# Nanobody mutants against a cyanobacterial excinuclease domain protein

The target is the excinuclease ABC C subunit domain protein from Cyanobacteriota.

Target sequence: MPESIQQEAQAIVDSLAFIPFQDCIALSKEFRELPMSAGIYAVKHRTLGILYIGKTRTLRDRFRSGHKALLWAFIEELKVTDIRIAFYQLDFIQWIQLSSELESLIIQAINPPYNVRIPARD

Starting nanobody, numbered sequentially rather than by an antibody scheme: QVQLVESGGGLVQPGGSLRLSCAASGFTFSNYAMTWVRQAPGKGPEWIAVIWPHGFIARTDSTKGRFTISRDNAKNTLYLQMTSLKPEDTALYYCAKAKGMSPDIDYRGPGTQVTVSS

The two are predicted to dock like this:
Amino acid sequence: MPESIQQEAQAIVDSLAFIPFQDCIALSKEFRELPMSAGIYAVKHRTLGILYIGKTRTLRDRFRSGHKALLWAFIEELKVTDIRIAFYQLDFIQWIQLSSELESLIIQAINPPYNVRIPARD
Amino acid sequence: QVQLVESGGGLVQPGGSLRLSCAASGFTFSNYAMTWVRQAPGKGPEWIAVIWPHGFIARTDSTKGRFTISRDNAKNTLYLQMTSLKPEDTALYYCAKAKGMSPDIDYRGPGTQVTVSS
């Protein structure tokens, strides 16, 4: 792995992990506080930390259309008031060239519980 | 007495559409998260989507782009609009009332059968 991509991934890990929960974006119907840009995002819980890491071409639309991590949080009986969104915007070049590698490195570093498929209940 | 009654199921060809309804009574519908769950023969339940009183939704990836959950609080009714139906969507579909904001199911309806077959 190139040293610069690992350094960039670590900077994003630090950004997503260390932003205080109260400064993260609250859940809402329209998610107007999320930009229409591409990015890497974290679904964060107030006390459990980062539940899910993903990437998307359009941050607002990903959450406005209904996110599977929020369904998993609902199934696990987590309160939606204890869940917020942190994000790191990517420009077009970063999205096209780097986003998949960045996401993979960030998921490896954080190991969020919801990035593994949750088995269907019997 | 809480009651949930689903309707709108039936036999449909692949590629078809159905709109499921869930009529609710016996509680203040607008205060609760509501969810659709399906169960195919011989399989466990699969949560499809949830809609909270404040209007945001969450949903599973397997029906993304094909199924849309909505609610009409004035009519005490939950909906599931299904399009581009596949044989794999064949299941009993039921709605459920969560306890408060969580998925701990207080009550579920008897369900409505959806069968997708040629």
């Amino acid at each position: 792995m190139p040293e610069s991509i690992q350094q960039e991934a670590q900077a994003i890990v630090d950004s997503l992990a260390f932003i205080p929960f109260q400064d993260c974006i609250a859940l809402s119907k329209e998610f107007r506080e999320l930009p229409m840009s591409a990015g890497i995002y974290a679904v964060k819980h107030r006390t459990l930390g980062i539940l899910y890491i993903g990437k998307t071409r359009t941050l607002r639309d990903r959450f406005r259309s209904g996110h599977k991590a929020l369904l998993w949080a609902f199934i696990e009986e987590l309160k939606v008031t204890d869940i917020r969104i942190a994000f790191y915007q990517l420009d077009f070049i970063q999205w096209i060239q780097l986003s998949s590698e960045l996401e993979s490195l960030i998921i490896q570093a954080i190991n969020p519980p919801y990035n593994v498929r949750i088995p269907a209940r019997d | 007495q809480v009651q949930l009654v689903e309707s709108g199921g039936g036999l449909v060809q692949p590629g078809g559409s159905l709109r499921l309804s869930c009529a609710a009574s016996g509680f203040t519908f607008s205060n609760y998260a509501m969810t659709w769950v399906r169960q195919a023969p011989g399989k466990g339940p699969e949560w499809i989507a949830v809609i909270w009183p404040h209007g945001f939704i969450a949903r599973t990836d397997s029906t993304k782009g094909r199924f849309t959950i909505s609610r009409d609080n004035a009519k005490n009714t939950l909906y599931l609009q299904m399009t581009s139906l596949k044989p794999e969507d064949t299941a009993l579909y039921y709605c459920a009332k969560a306890k408060g904001m969580s998925p701990d199911i207080d009550y579920r309806g008897p369900g409505t059968q959806v069968t997708v077959s040629s």

All structures and outcomes here are computed predictions, untested by experiment.

## M101F

Would M101F count as an affinity-maturing replacement?

Prediction: No, it erodes modelled affinity. In the binder's CDR3, M101 only grazes target F74. With a rigid ring there, the mutant has no reliable pose, which so marginal a contact does not explain. The start remains the running best.

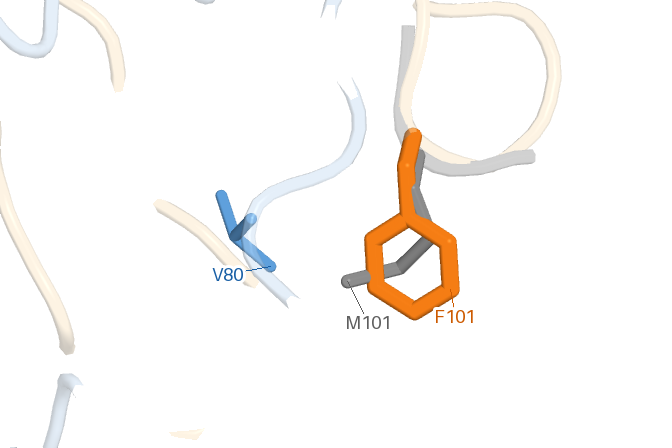
M101F near target V80, with the old side chain gray, the new one orange and target residues blue. Throughout, dashed lines are the polar contacts of just the one model drawn; a bond that most other predictions lack is treated as absent in the text.

## V50W

Is V50W a gain, a loss or neutral for binding?

Prediction: A large computed loss. The binder's V50, in CDR2, nestles against target L71 and F74, and the mutant cannot be placed confidently. Tryptophan is probably too bulky for this space.

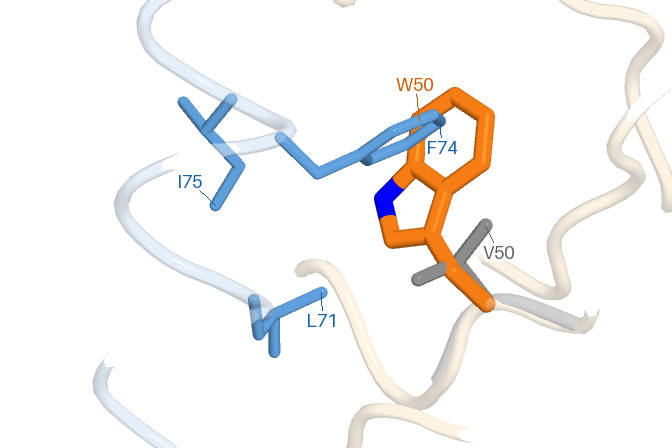
V50W overlaid on the earlier pose, with target L71, F74 and I75.

## I57Q and R59M

What would you expect from I57Q together with R59M?

Prediction: Expect weaker binding. Both CDR2 residues rest against target G66, and binder R59 hydrogen-bonds to the backbone of target S65. The mutant's pose is uncertain. Methionine's side chain cannot donate that bond, though either replacement could be responsible.

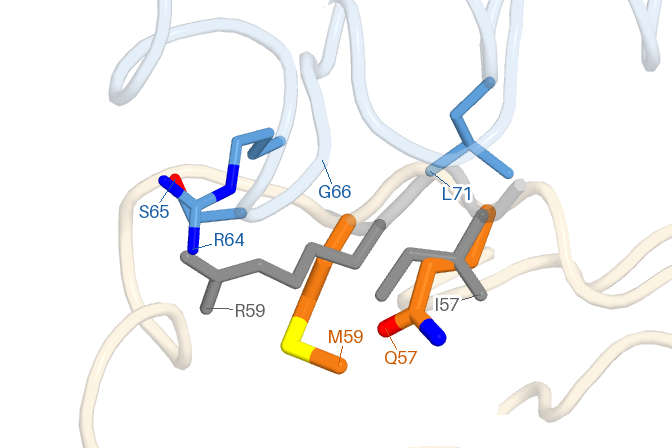
I57Q and R59M with target R64, S65, G66 and L71.

## H54A

Would H54A bind more weakly than the running best, or more strongly?

Prediction: More strongly, as modelled. Histidine and alanine at this CDR2 position both merely brush target K29. Elsewhere, binder W52 gains target L70 and binder M101 gains target V80, while binder V50 loses target L71. The benefit may be indirect, with a smaller side chain letting the loop settle differently. H54A is carried forward.

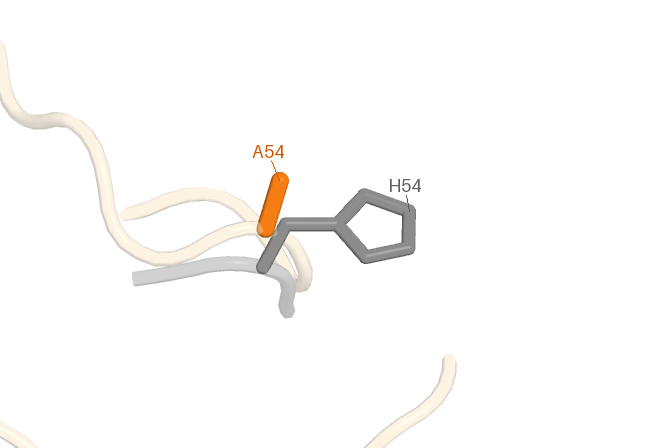
H54A, with no target residue close enough to draw.

## A98E

Does A98E mature affinity?

Prediction: No, predicted affinity erodes sharply. The binder's A98, in CDR3, lies against target F74, and the mutant finds no dependable pose. A longer, charged side chain is probably costly to bury beside that ring.

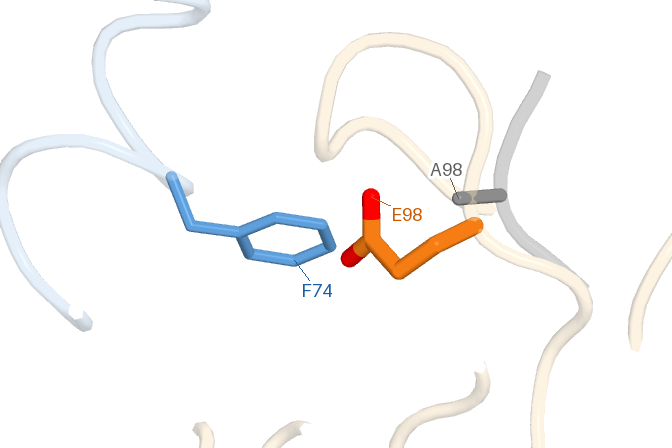
A98E overlaid on the earlier pose, with target F74.

## I57N and A58F

How would you label I57N with A58F: gain, loss or neutral?

Prediction: A large loss in modelled binding. In CDR2, I57 contacts target S65 and G66, while A58 fits against target L70 and L71. The mutant's placement is unresolved. Phenylalanine may crowd the target helix, but its effect cannot be separated from asparagine's.

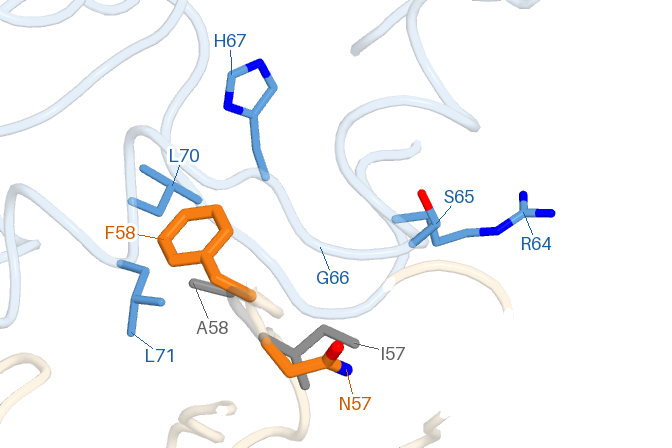
I57N and A58F overlaid on the earlier pose, with target S65, G66, L70 and L71.

## M101F on the H54A background

What should we expect from M101F now that H54A is present?

Prediction: Expect roughly unchanged binding. Binder M101 now meets target V80; phenylalanine keeps that contact and adds target K79. Binder R59 also gains a backbone hydrogen bond with target K68. These additions bring no clear benefit, so methionine stays. The same replacement hurt earlier, so its effect appears to depend on the background.

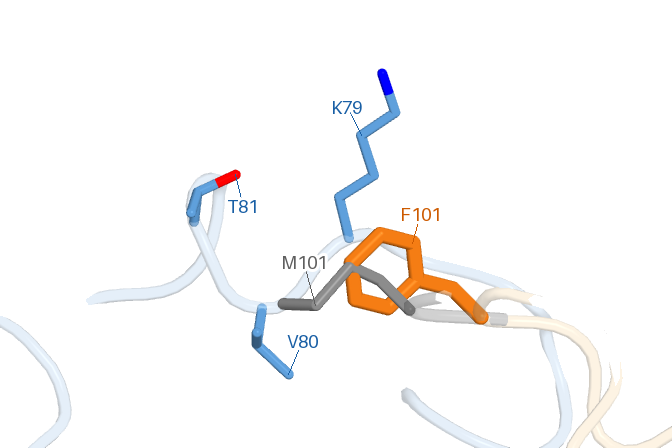
M101F with target K79, V80 and T81.

## W52D and P103A

Would W52D with P103A weaken binding or strengthen it?

Prediction: Much weaker binding is expected. W52 in CDR2 covers target L70, F74 and V80, and P103 in CDR3 meets target F74, I75 and E77. No convincing pose emerges. Both replacements remove nonpolar surface around target F74, a plausible cause.

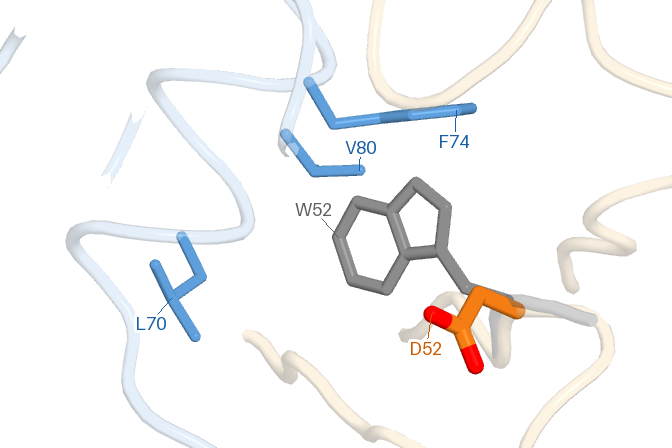
W52D overlaid on the earlier pose, with target L70, F74 and V80.

## V50F and R59L

Would V50F with R59L be affinity-maturing?

Prediction: No, computed affinity falls steeply. Binder V50 touches target F74, while binder R59 bonds to the backbone of target S65 and leans on G66. The mutant has no trustworthy pose. Crowding at position 50 would echo V50W, although losing arginine may also matter.

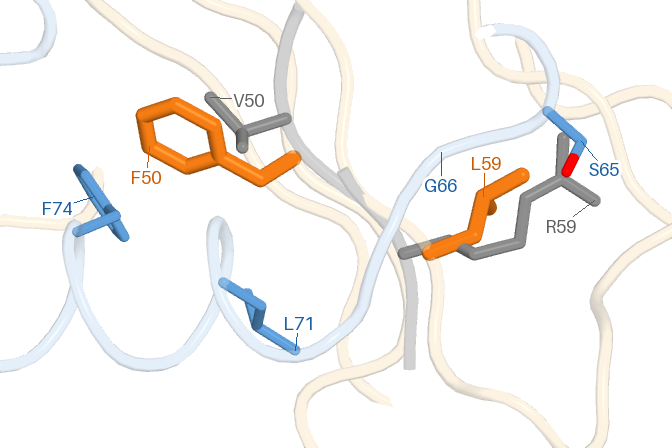
V50F and R59L with target S65, G66, L71 and F74.

## W52V and P103W

Gain, loss or neutral: where does W52V with P103W fall?

Prediction: A large loss in expected binding. Binder W52 and P103 both press on target F74, and without them the pose is uncertain. Both newcomers are hydrophobic, which suggests that shape matters too: valine may leave a gap, and tryptophan may not fit.

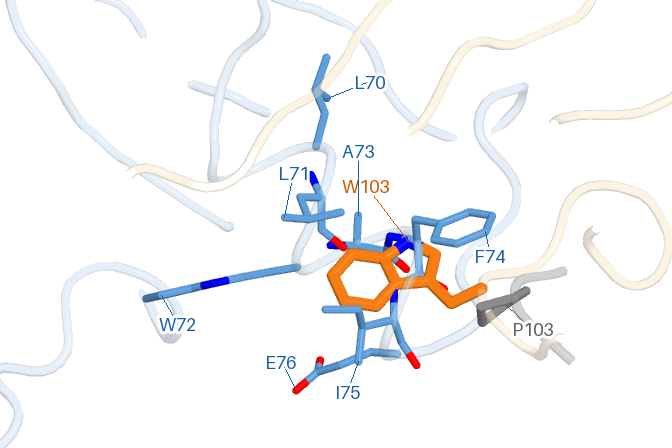
P103W overlaid on the earlier pose, with target residues L70 through E76.

## G55N and A58M

What would you expect of G55N with A58M?

Prediction: Expect far weaker binding. In CDR2, G55 scarcely reaches target K29, whereas A58 sits against target L70 and L71. The mutant cannot be positioned reliably. As with A58F, enlarging position 58 may cause crowding, but the loop could also need glycine's flexibility.

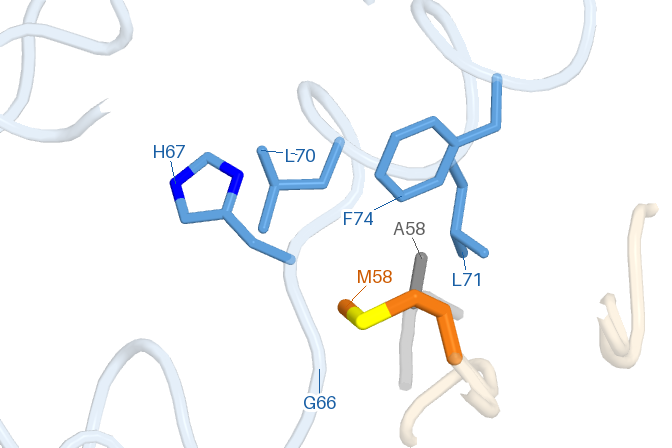
A58M with target G66, H67, L70, L71 and F74.

## A33I and I57L

Would A33I with I57L bind more weakly or more strongly than the running best?

Prediction: More strongly, as computed. In CDR1, A33 hardly reaches target F74, but the longer isoleucine packs against it. Binder L57 only skims target S65, G66 and their neighbours, where I57 sat closer. Binder W52 loses target L70, and binder M101 loses target V80. The new nonpolar contact may outweigh these losses, though neither replacement is tested alone. Both are carried forward.

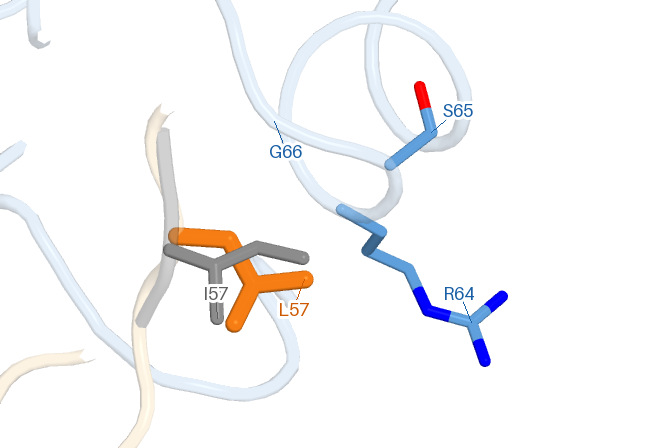
I57L with target R64, S65 and G66.

## P103Y

Is P103Y an affinity-maturing replacement?

Prediction: No, it greatly erodes predicted affinity. Tyrosine keeps this CDR3 position's contacts with target I75 and E77 but loses F74. Proline's compact ring probably supplies a fit or loop shape that other side chains miss, consistent with the paired mutants containing P103A and P103W.

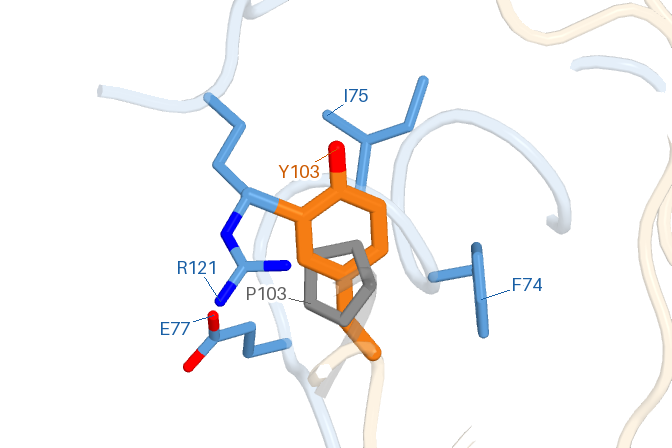
P103Y with target F74, I75, E77 and R121.

## I33V

Would you call I33V a gain, a loss or neutral?

Prediction: Neutral for modelled binding. Valine still reaches target F74 from CDR1, although binder T35 loses touch with that ring. Either branched side chain seems sufficient, and the running best keeps isoleucine.

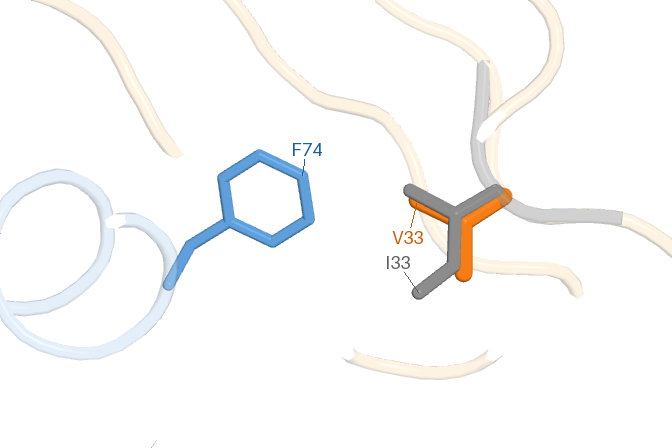
I33V with target F74.

## F56A and P103L

What should happen with F56A and P103L together?

Prediction: Expect much weaker binding. F56 in CDR2 lies among target L27, S28, F31 and V80, while binder P103 meets target F74, I75 and E77. The mutant's pose is unresolved. Alanine may leave the first patch uncovered, but P103Y suggests that losing proline could suffice.

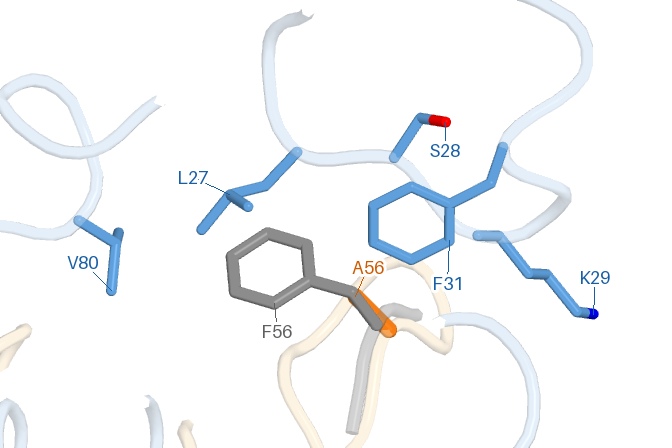
F56A overlaid on the earlier pose, with target L27, S28, F31 and V80.

## F56L and R59Y

Would F56L with R59Y make binding weaker or stronger?

Prediction: Stronger, as modelled. Binder L56 keeps target L27, F31 and V80, exchanging S28 for L70. Binder Y59 still lies on target S65 and G66, with a backbone-to-backbone hydrogen bond to G66. It gives up arginine's bonds to target S65 and K68, but removes a positive charge near target R62. Binder V50 regains target L71, and binder I105 gains target F74. Better packing and less repulsion may both contribute, and both replacements are kept.

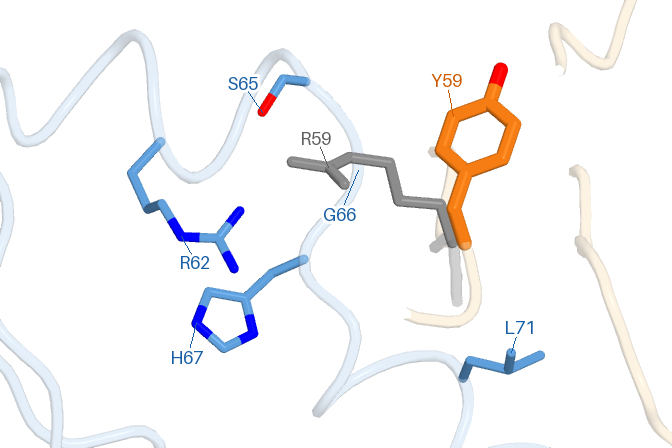
R59Y with target R62, S65, G66, H67 and L71.

## What this target wants

The overall best carries A33I, H54A, F56L, I57L and R59Y. It ranks far above the start, with a confidently predicted interface.

Final sequence: QVQLVESGGGLVQPGGSLRLSCAASGFTFSNYIMTWVRQAPGKGPEWIAVIWPAGLLAYTDSTKGRFTISRDNAKNTLYLQMTSLKPEDTALYYCAKAKGMSPDIDYRGPGTQVTVSS

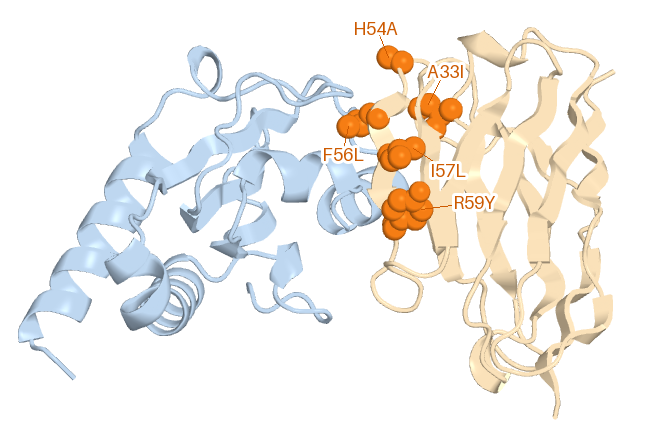
The final complex, with the target pale blue, the binder pale orange and side chains that differ from the start as orange spheres.

The predictions favor close nonpolar packing on the target helix bearing L70, L71, F74 and I75. Binder I33, T35, W47, V50, W52, P103 and I105 surround target F74, while binder L56 reaches the target's loop residues L27, F31 and V80. Binder Y59 follows the target backbone at G66, and framework D61 forms a salt bridge with target K68.

On the binder, single replacements favor alanine over histidine at 54, valine at 50, alanine at 98, proline at 103, and either isoleucine or valine at 33. Paired replacements suggest, less firmly, tryptophan at 52, alanine at 58, and leucine at 56 with tyrosine at 59. The predictions argue against aromatic bulk at 50 or 103, a negative charge at 98 and, more tentatively, enlarging 58 or shrinking 52.